Designing an antibody Fv against the 27 kD subunit of NADH:ubiquinone oxidoreductase

Target, from Eubacteriales (possibly one domain of the subunit): MTNKQEIRNITLNELVSSVRDLASKGYRLVQMSCTNFGENVQLNYSFDKDYEFINLRLDIPSDTQVQSISNIYWSAVMYENEIHDLFGLKFNGMAIDFKGNLYRTSVKIPFGSC

Starting Fv: VH: QVQLVQSGAEVKKPGSSVKVSCKASGGTSRTQSISWVRQAPGQGLEWMGWINPVVGTTNYAQKFQGRVIITADESSNTAYMELNSLKSEDTAVYYCAKARGYDVNDEDTSPSNMKIIWGQGTMVTVSS VL: DIVLTQTPLSLPVSLGDQASISCRSSQSLVYDEDDIFLHWYLQKPGQSPKLLIYKVSIRISGVPDRFSGSGSGTDFTLKISRVEAEDLGVYFCSQSSPDGSTTFGAGTKLELK

Predicted complex (target, then binder):
């Protein structure tokens, strides 16, 4: 069998429960990505566990309010804020929601550090 | 319910410019991700370009690159399309359009619930 | 830019007929395994276009099940199993690309014989 990732097309209403299910099974969040198709965006949440890869995929209108998953996966804070800055997609209920204060000048440097 | 209300009809001379406005009103949606589409009399639909007002990015159809300028004022929920160097071939109805965004109260967010909201159209006539 | 070619441009029918409209893309619209952002609209005289079919085959809520969409790659079809008077008008296919651009077909006028 191939090592192709499994793509699960989900609705917005299914997002939080799907992410919680993967977290309970020990998957880690490895990436979030967004592709702009104009009136809609395709939002991807990529997870792995051992040699298994699962991509939760949403097809949603571009001005949709998306529930943040940062209370489940802390690393999502960085991805969600990057996607907001690049694509304008709003994430509600972020674990650190300072109404943009997170990305004030004094905080910018941590994004690039390794 | 979200509505897109466009500015009124215009008559223009060749070589001039036109600027059409599109204001989003009603509902909770902001003016995000607005497309502009035109339709010449008796002809098909022609996509002109798109703007994301939140980040200020635009994308223009190759045919209109260099002649079209799409802008937005997020504070007033209004997008604008300006077409320069008008020719008689630019006579058309100009539409703005957007997808209806989901919010936390939407119970059905399946793809079959996708809805495109269109402005009423703005007739622009270019004649000498 | 991607070009969408619709055939026929005019489709005269009698009520109760089956109708079939073709949309062909100048290049493949497959951007990932099953994601094809090809859509169908109906425009009635004096009205703005209305979305009927989303992503090849997904009927928008409220669209009768006599409408069906199919296809992949470059070739797409809209079928109406039994044409009713309310189905008359101009049908457009459209596609959305990953850069946010859109193109439309030239339209197919569905009209009474």
């Amino acid at each position: 069998m191939t090592n192709k990732q499994e793509i699960r097309n989900i609705t917005l209403n299914e997002l939080v429960s799907s992410v919680r299910d993967l977290a309970s099974k020990g998957y880690r969040l490895v990436q979030m990505s967004c592709t702009n198709f104009g009136e809609n965006v395709q939002l991807n949440y990529s997870f792995d566990k051992d040699y298994e890869f699962i991509n939760l995929r949403l097809d949603i209108p571009s001005d949709t309010q998306v529930q943040s998953i940062s209370n489940i996966y802390w690393s999502a804070v960085m991805y969600e804020n990057e996607i907001h800055d690049l694509f304008g997609l709003k994430f509600n209920g972020m674990a650190i929601d300072f109404k943009g204060n997170l990305y004030r000048t004094s905080v910018k440097i941590p994004f690039g550090s390794c | 319910q979200v509505q897109l209300v466009q500015s009124g009809a215009e008559v223009k001379k060749p070589g001039s410019s036109v600027k059409v406005s599109c204001k989003a009103s009603g509902g909770t949606s902001r003016t995000q991700s607005i497309s502009w589409v035109r339709q010449a009399p008796g002809q098909g639909l022609e996509w002109m370009g798109w703007i994301n007002p939140v980040v200020g990015t635009t994308n223009y159809a190759q045919k209109f690159q260099g002649r079209v300028i799409i802008t937005a004022d997020e504070s007033s929920n209004t997008a604008y399309m300006e077409l320069n160097s008008l020719k008689s071939e630019d006579t058309a109805v100009y539409y703005c359009a957007k997808a209806r965004g989901y919010d936390v109260n939407d119970e059905d967010t399946s793809p079959s619930n996708m809805k495109i909201i269109w402005g009423q159209g703005t007739m622009v006539t270019v004649s000498s | 830019d991607i070009v969408l070619t619709q055939t026929p441009l005019s489709l005269p029918v009698s009520l109760g007929d089956q109708a079939s409209i073709s949309c062909r893309s100048s290049q493949s619209l497959v951007y990932d395994e099953d994601d094809i952002f090809l859509h169908w609209y109906l425009q009635k005289p004096g009205q703005s276009p209305k979305l009927l079919i989303y992503k090849v085959s997904i009927r928008i809520s409220g669209v009768p099940d006599r409408f069906s969409g199919s296809g992949s790659g470059t070739d797409f079809t809209l079928k109406i199993s039994r044409v009713e008077a309310e189905d008359l008008g101009v049908y457009f296919c459209s596609q959305s690309s990953p850069d946010g651009s859109t193109t439309f077909g030239a339209g197919t006028k569905l009209e009474l014989k």

The site centers on two loops, Phe37–Glu39 and Ser62–Gln65, flanked by strands and by helices bearing Leu12, Asn13, Leu86 and Phe87. It mixes hydrophobic patches with the acids Glu39, Asp59 and Asp63 and the basic Arg57.

All structures and binding effects here are predicted by computation, not measured. Numbering is sequential along each chain, rather than by an antibody scheme. Antibody residues are labeled VH or VL; unlabeled residues are the target's. Each mutant is compared with the template, the best design so far, initially the starting Fv.

1. The mutant combines VH serine 33 to asparagine, VH asparagine 52 to glutamine and VH threonine 109 to methionine. Predicted affinity decreases, and the template stays. VH Asn33 gains hydrogen bonds to Asn36 and Gly38 but loses the one to Ser62, while VH Gln52 keeps the bond to Phe87's backbone. In CDR-H3, VH Met109 still touches Leu12 and Asn13 but gives up threonine's hydrogen bonds. Three neighboring backbone bonds also disappear, so the cost cannot be assigned to one change.

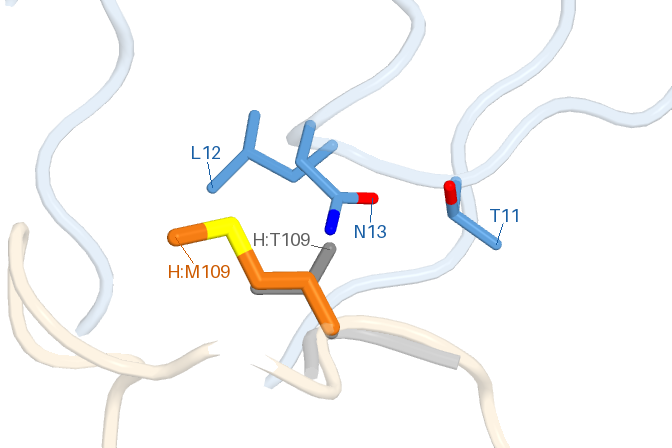
VH threonine 109 to methionine near Thr11, Leu12 and Asn13, with the old side chain gray, the new one orange and target residues blue. The close-ups each come from a single predicted structure, whose polar contacts are dashed; the text counts only contacts that most of the models share.

2. Changing VL threonine 102 to lysine, in CDR-L3, increases predicted affinity, and this mutant becomes the template. Threonine makes no lasting contact, whereas the longer, positive lysine forms a salt bridge with Glu39. VL Ser96 also gains a hydrogen bond to that acid. These gains apparently outweigh the hydrogen bonds lost by VH Ser33, VH Ser35 and VH Trp50.

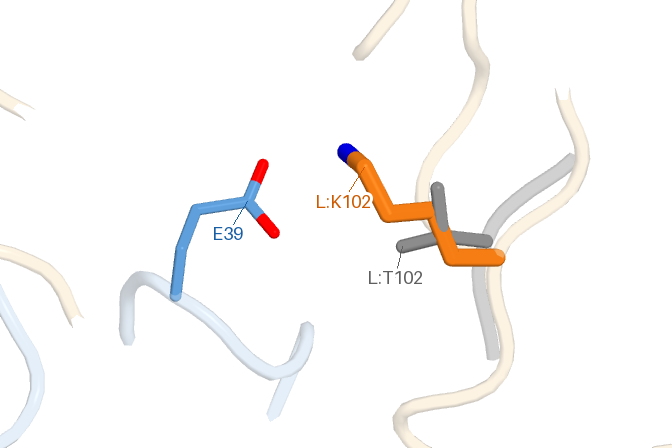
VL threonine 102 to lysine beside Glu39.

3. With VH serine 29 to lysine, VH alanine 99 to arginine and VL proline 98 to glutamine, the Fv is less likely to bind, by the model. VH Arg99 extends beyond alanine's contacts with Glu39 and Pro61 to form a salt bridge with Asp59, and VL Gln98 retains contact with Phe37. However, VH Lys29 loses serine's hydrogen bond to Asp63, and VH Tyr102, VH Met114 and VL Ser96 each lose a contact. A new salt bridge does not guarantee a net gain, and the template stands.

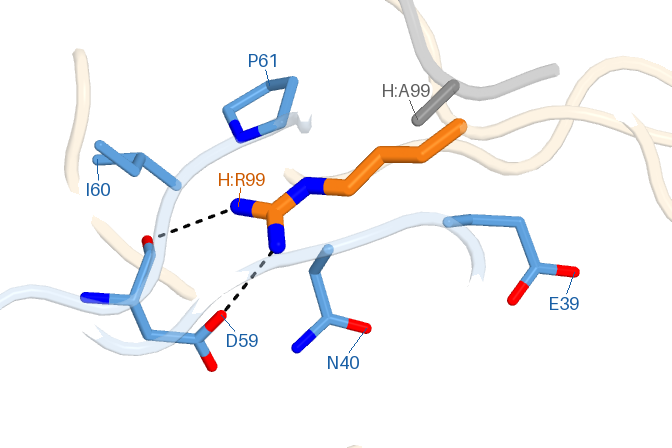
VH alanine 99 to arginine among Glu39, Asn40, Asp59, Ile60 and Pro61.

4. Together, VH threonine 109 to asparagine, VL phenylalanine 37 to leucine and VL lysine 102 to glutamate are expected to hurt greatly, and are discarded. The model cannot place this mutant reliably. Repulsion is a plausible cause, since an acid replaces the lysine paired with Glu39. The other changes remove an aromatic ring from against the target's Phe37 and alter a partner of Asn13.

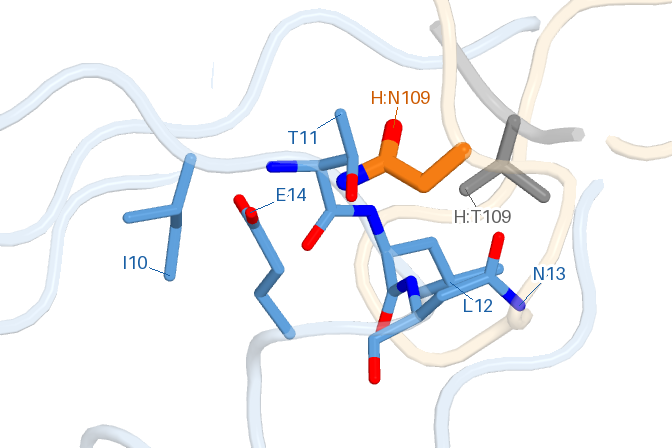
VH threonine 109 to asparagine, laid onto the template's pose near Thr11, Leu12 and Asn13.

5. Next come VH alanine 99 to valine, VH glycine 101 to lysine and VL serine 96 to lysine. Predicted affinity decreases sharply, with no dependable pose, so the template remains. All three enlarge small residues: the alanine against Glu39 and Pro61, the glycine grazing Pro61, Asp63 and Thr64, and the serine against Phe37 and Glu39. Crowding may outweigh any attraction between the lysines and nearby acids.

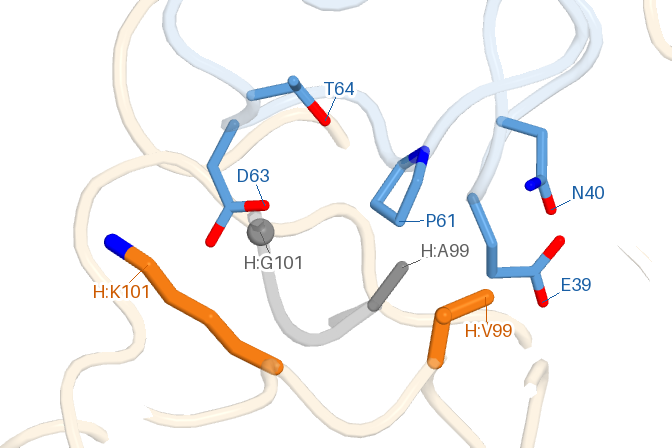
VH alanine 99 to valine and VH glycine 101 to lysine, with Glu39, Pro61, Asp63 and Thr64.

6. A mutant carrying VH asparagine 52 to aspartate, VH glycine 101 to isoleucine and VL tyrosine 31 to arginine is much less likely to bind, by the model, and is dropped. Its pose is uncertain. In the template, the asparagine bonds to Phe87's backbone, and the tyrosine bonds to Thr35 while resting on Phe37. Placing charges there could be costly, as could restricting the flexible glycine.

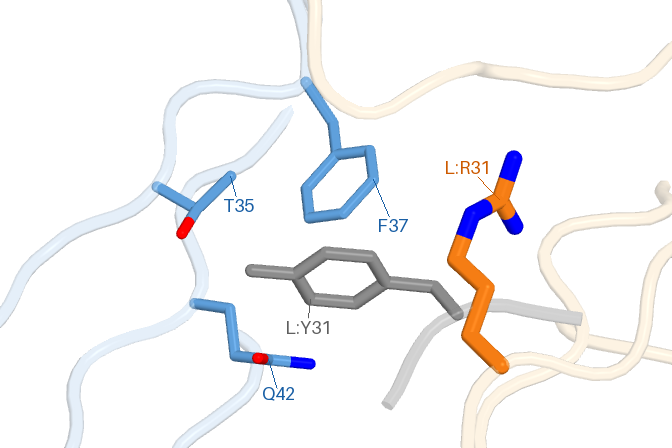
VL tyrosine 31 to arginine near Thr35, Phe37 and Gln42.

7. VH threonine 109 to tyrosine leaves predicted affinity about the same, and threonine is kept. Tyrosine loses the bonds to Asn13 but has a backbone bond to Leu12 and lies against Leu12, Ile60 and Pro61. Contacts shift elsewhere in CDR-H3 too. Hydrophobic packing seems able to compensate for threonine's polar network.

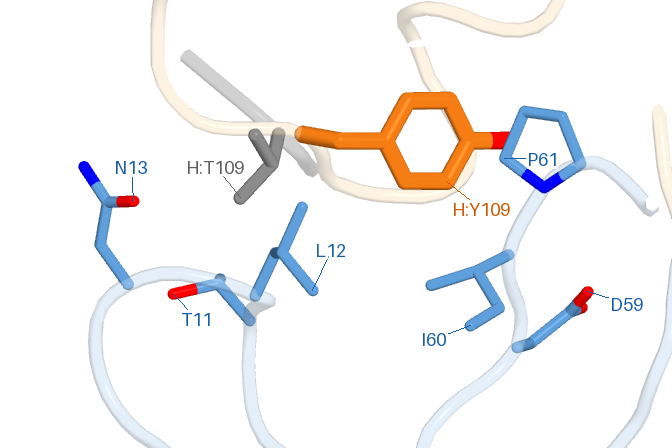
VH threonine 109 to tyrosine with Leu12, Asn13, Ile60 and Pro61.

8. Shortening VH valine 104 to alanine is expected neither to help nor to hurt, so the template is unchanged. Although it sits in CDR-H3, neither side chain touches the target consistently. Contacts gained by VH Trp50 and VL Phe37 bring no evident benefit.

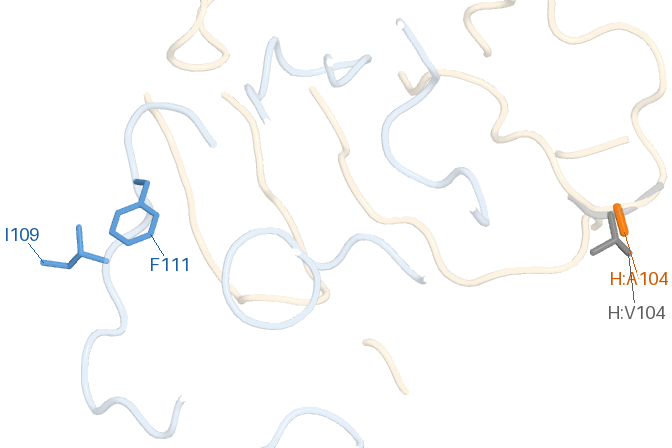
VH valine 104 to alanine, shown with Ile109 and Phe111.

9. Combining VH serine 33 to aspartate, VL lysine 55 to serine and VL proline 98 to valine greatly decreases predicted affinity. No reliable pose emerges, and the template stays. Serine cannot reproduce lysine's salt bridge with Asp59, and valine replaces a rigid ring against Phe37. The aspartate puts negative charge near Glu39, where serine bonds to Gly38's backbone. Any of these could contribute.

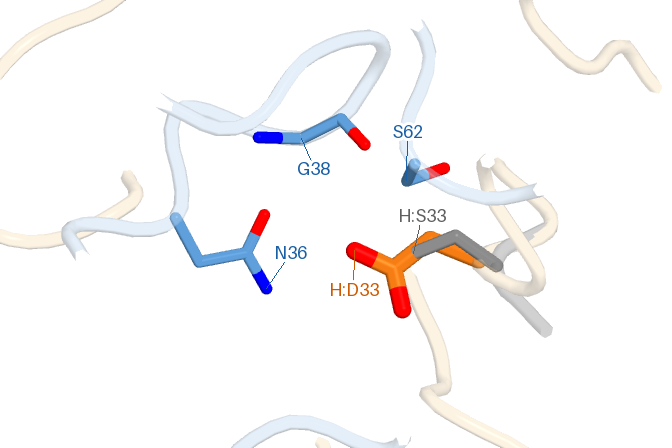
VH serine 33 to aspartate, laid onto the template's pose near Asn36, Gly38 and Ser62.

10. VH proline 53 to phenylalanine, VL glutamate 33 to aspartate and VL serine 96 to proline leave the Fv about as likely to bind, by the model, and are not adopted. VH position 53 makes no persistent contact with either side chain, and VL Asp33 turns a marginal contact with Ile7 into a closer one. VL Pro96 still meets Phe37 but lacks serine's bond to Glu39, suggesting that this bond is dispensable.

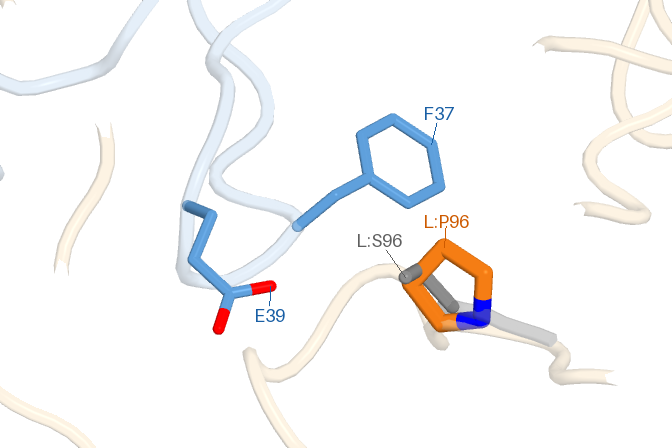
VL serine 96 to proline beside Phe37 and Glu39.

11. The set of VH serine 33 to aspartate, VH valine 55 to isoleucine and VL proline 98 to alanine is expected to hurt badly and is set aside. The model finds no trustworthy pose. Isoleucine is a conservative replacement for the valine touching Leu86 and Phe87, so suspicion falls on the other two positions. Both also change in mutant 9, which leaves their effects inseparable.

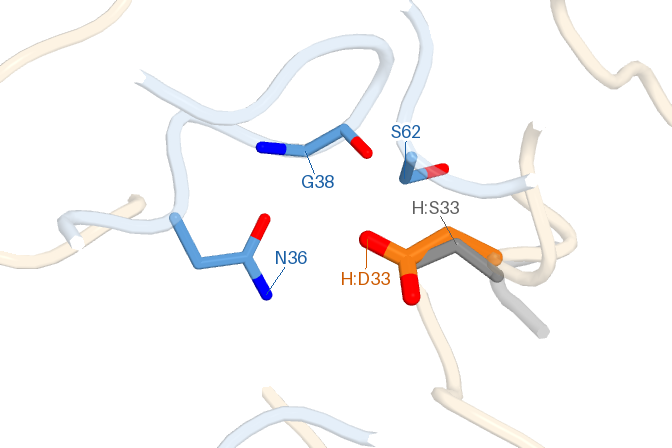
VH serine 33 to aspartate, superimposed on the template's pose with Asn36, Gly38 and Ser62.

12. After VL glutamate 33 to asparagine, VL tyrosine 54 to tryptophan and VL serine 96 to alanine, predicted affinity is essentially level, and the template is retained. VL Asn33 gains hydrogen bonds to Gln42 and Arg57, though VL Asp32 loses its salt bridge with that arginine. In the framework, VL Trp54 rests on Asn40 without tyrosine's bonds to Asn40 and Asp59. VL Ala96 touches Phe37 but cannot bond to Glu39. Gains and losses appear to balance.

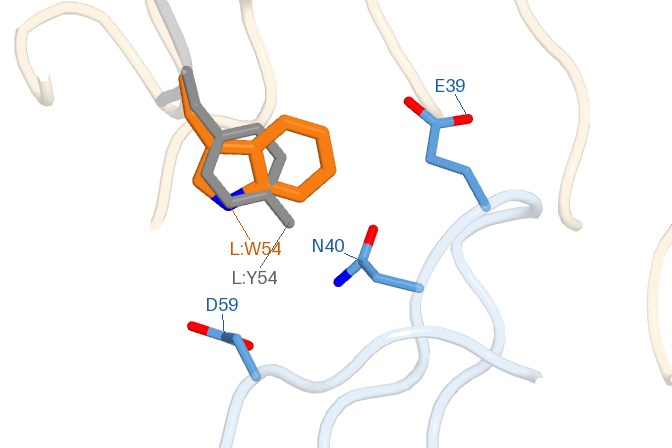
VL tyrosine 54 to tryptophan near Glu39, Asn40 and Asp59.

13. VL lysine 102 to tyrosine makes binding far less likely, by the model, so lysine stays. Tyrosine lies against Gly38 and Glu39 and bonds to the latter's backbone, but it cannot form the salt bridge. Read alongside threonine and glutamate at this position, the result suggests that positive charge matters more than added contact.

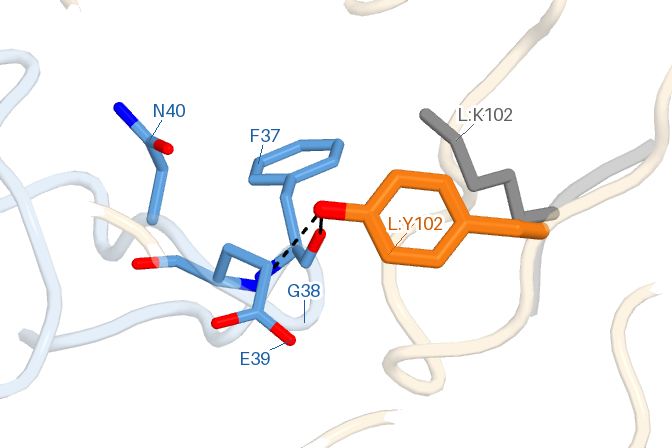
VL lysine 102 to tyrosine with Phe37, Gly38, Glu39 and Asn40.

14. The changes are VH glutamine 32 to valine, VL tyrosine 31 to histidine and VL phenylalanine 37 to tryptophan. Predicted affinity increases, and all three enter the template. In CDR-H1, VH Val32 extends glutamine's contact with Asp63 to Ser62 and Gly88 and adds a backbone bond to Asp63. Nearby, VH Arg30 bonds to His84. In CDR-L1, VL His31 stays on Phe37 without the bond to Thr35, while the larger VL Trp37 covers Phe37, Asn40 and now Asp59. Broader packing may explain the gain, though no change is tested alone. It comes despite VL Tyr54 losing its hydrogen bonds and VL Asp35 exchanging its Arg57 salt bridge for an unfavorable approach to Asp59.

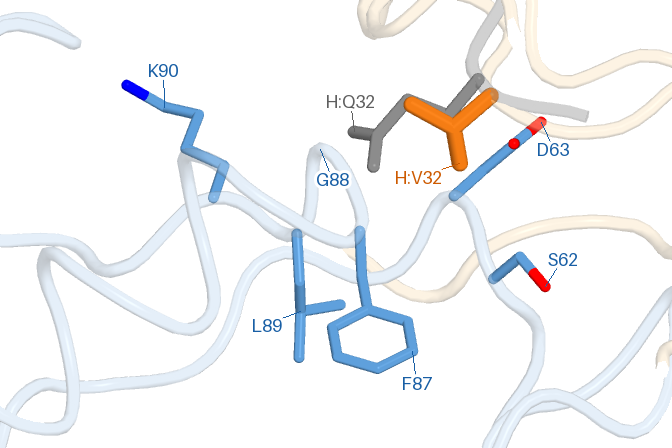
VH glutamine 32 to valine among Ser62, Asp63, Phe87 and Gly88.

15. On its own, VL serine 96 to proline has no appreciable effect on predicted affinity and is not kept. In this template serine only touches Phe37, and proline does likewise. The bond from VH Arg30 to His84 disappears at no apparent cost.

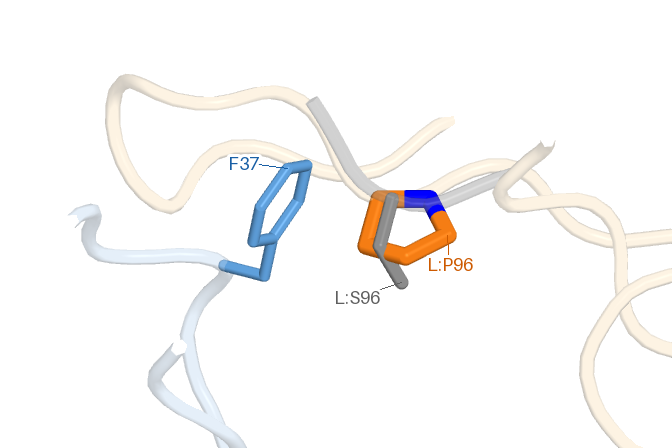
VL serine 96 to proline beside Phe37.

16. VH tryptophan 50 to tyrosine, VH glycine 101 to tyrosine and VL glutamate 33 to tyrosine are together expected to hurt severely, and the template holds. VH Tyr50 trades packing on Asn36 and Gly38 for a hydrogen bond to Asn36. VH Tyr101 presses on Asp63, and VL Tyr33 reaches Ile7 and Arg57. Meanwhile, VH Val32 loses its Asp63 bond and Gly88 contact, perhaps because the ring replacing glycine crowds the Asp63 loop.

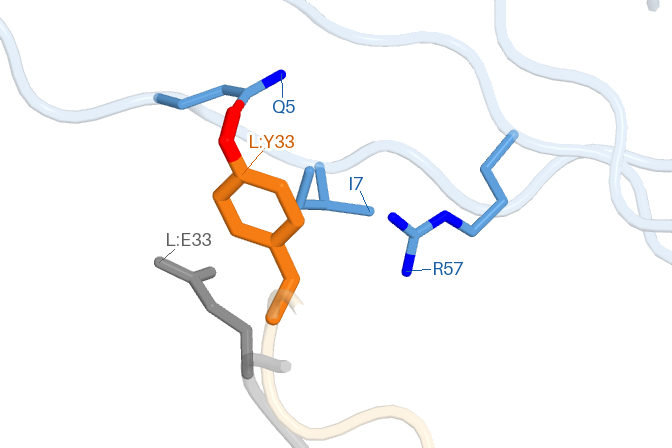
VL glutamate 33 to tyrosine near Gln5, Ile7 and Arg57.

The best design is mutant 14, carrying VH Val32, VL His31, VL Trp37 and VL Lys102. Its predicted affinity is far above that of the starting Fv, and the model is confident of its interface.

Final Fv: VH: QVQLVQSGAEVKKPGSSVKVSCKASGGTSRTVSISWVRQAPGQGLEWMGWINPVVGTTNYAQKFQGRVIITADESSNTAYMELNSLKSEDTAVYYCAKARGYDVNDEDTSPSNMKIIWGQGTMVTVSS VL: DIVLTQTPLSLPVSLGDQASISCRSSQSLVHDEDDIWLHWYLQKPGQSPKLLIYKVSIRISGVPDRFSGSGSGTDFTLKISRVEAEDLGVYFCSQSSPDGSKTFGAGTKLELK

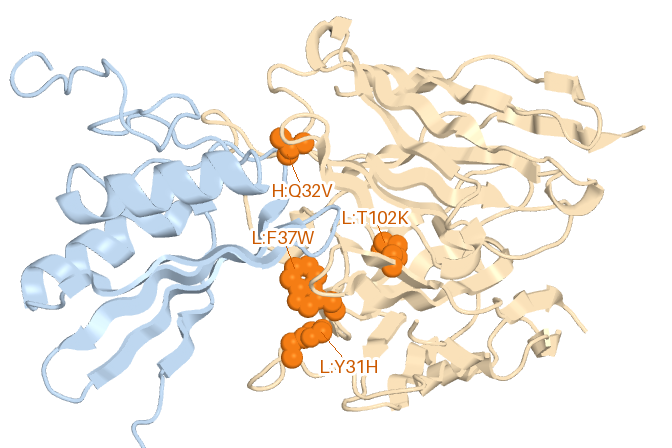
The final complex, with the target pale blue, the Fv pale orange and side chains that differ from the start as orange spheres.

The predictions most clearly favor a positive side chain facing Glu39, supplied by lysine at VL 102. They also favor, as a group, valine at VH 32 against the Asp63 loop and aromatic rings at VL 31 and VL 37 around Phe37. The modeled interface retains salt bridges from VH Lys98 to Asp63, VL Lys55 to Asp59 and VL Asp32 to Arg57, along with packing by VH Trp50 on Asn36 and Gly38 and by VH Tyr102 on Leu12 and Pro61. VH 109 accepts threonine or tyrosine against Leu12, VL 96 accepts serine, alanine or proline, and VH 104 can be shortened.

The predictions argue against giving up the positive charge at VL 102. They also disfavor enlarging VH Gly101 or VH Ala99, placing an acid at VH 33 and replacing VL Pro98, although these warnings rest only on mutants with several changes.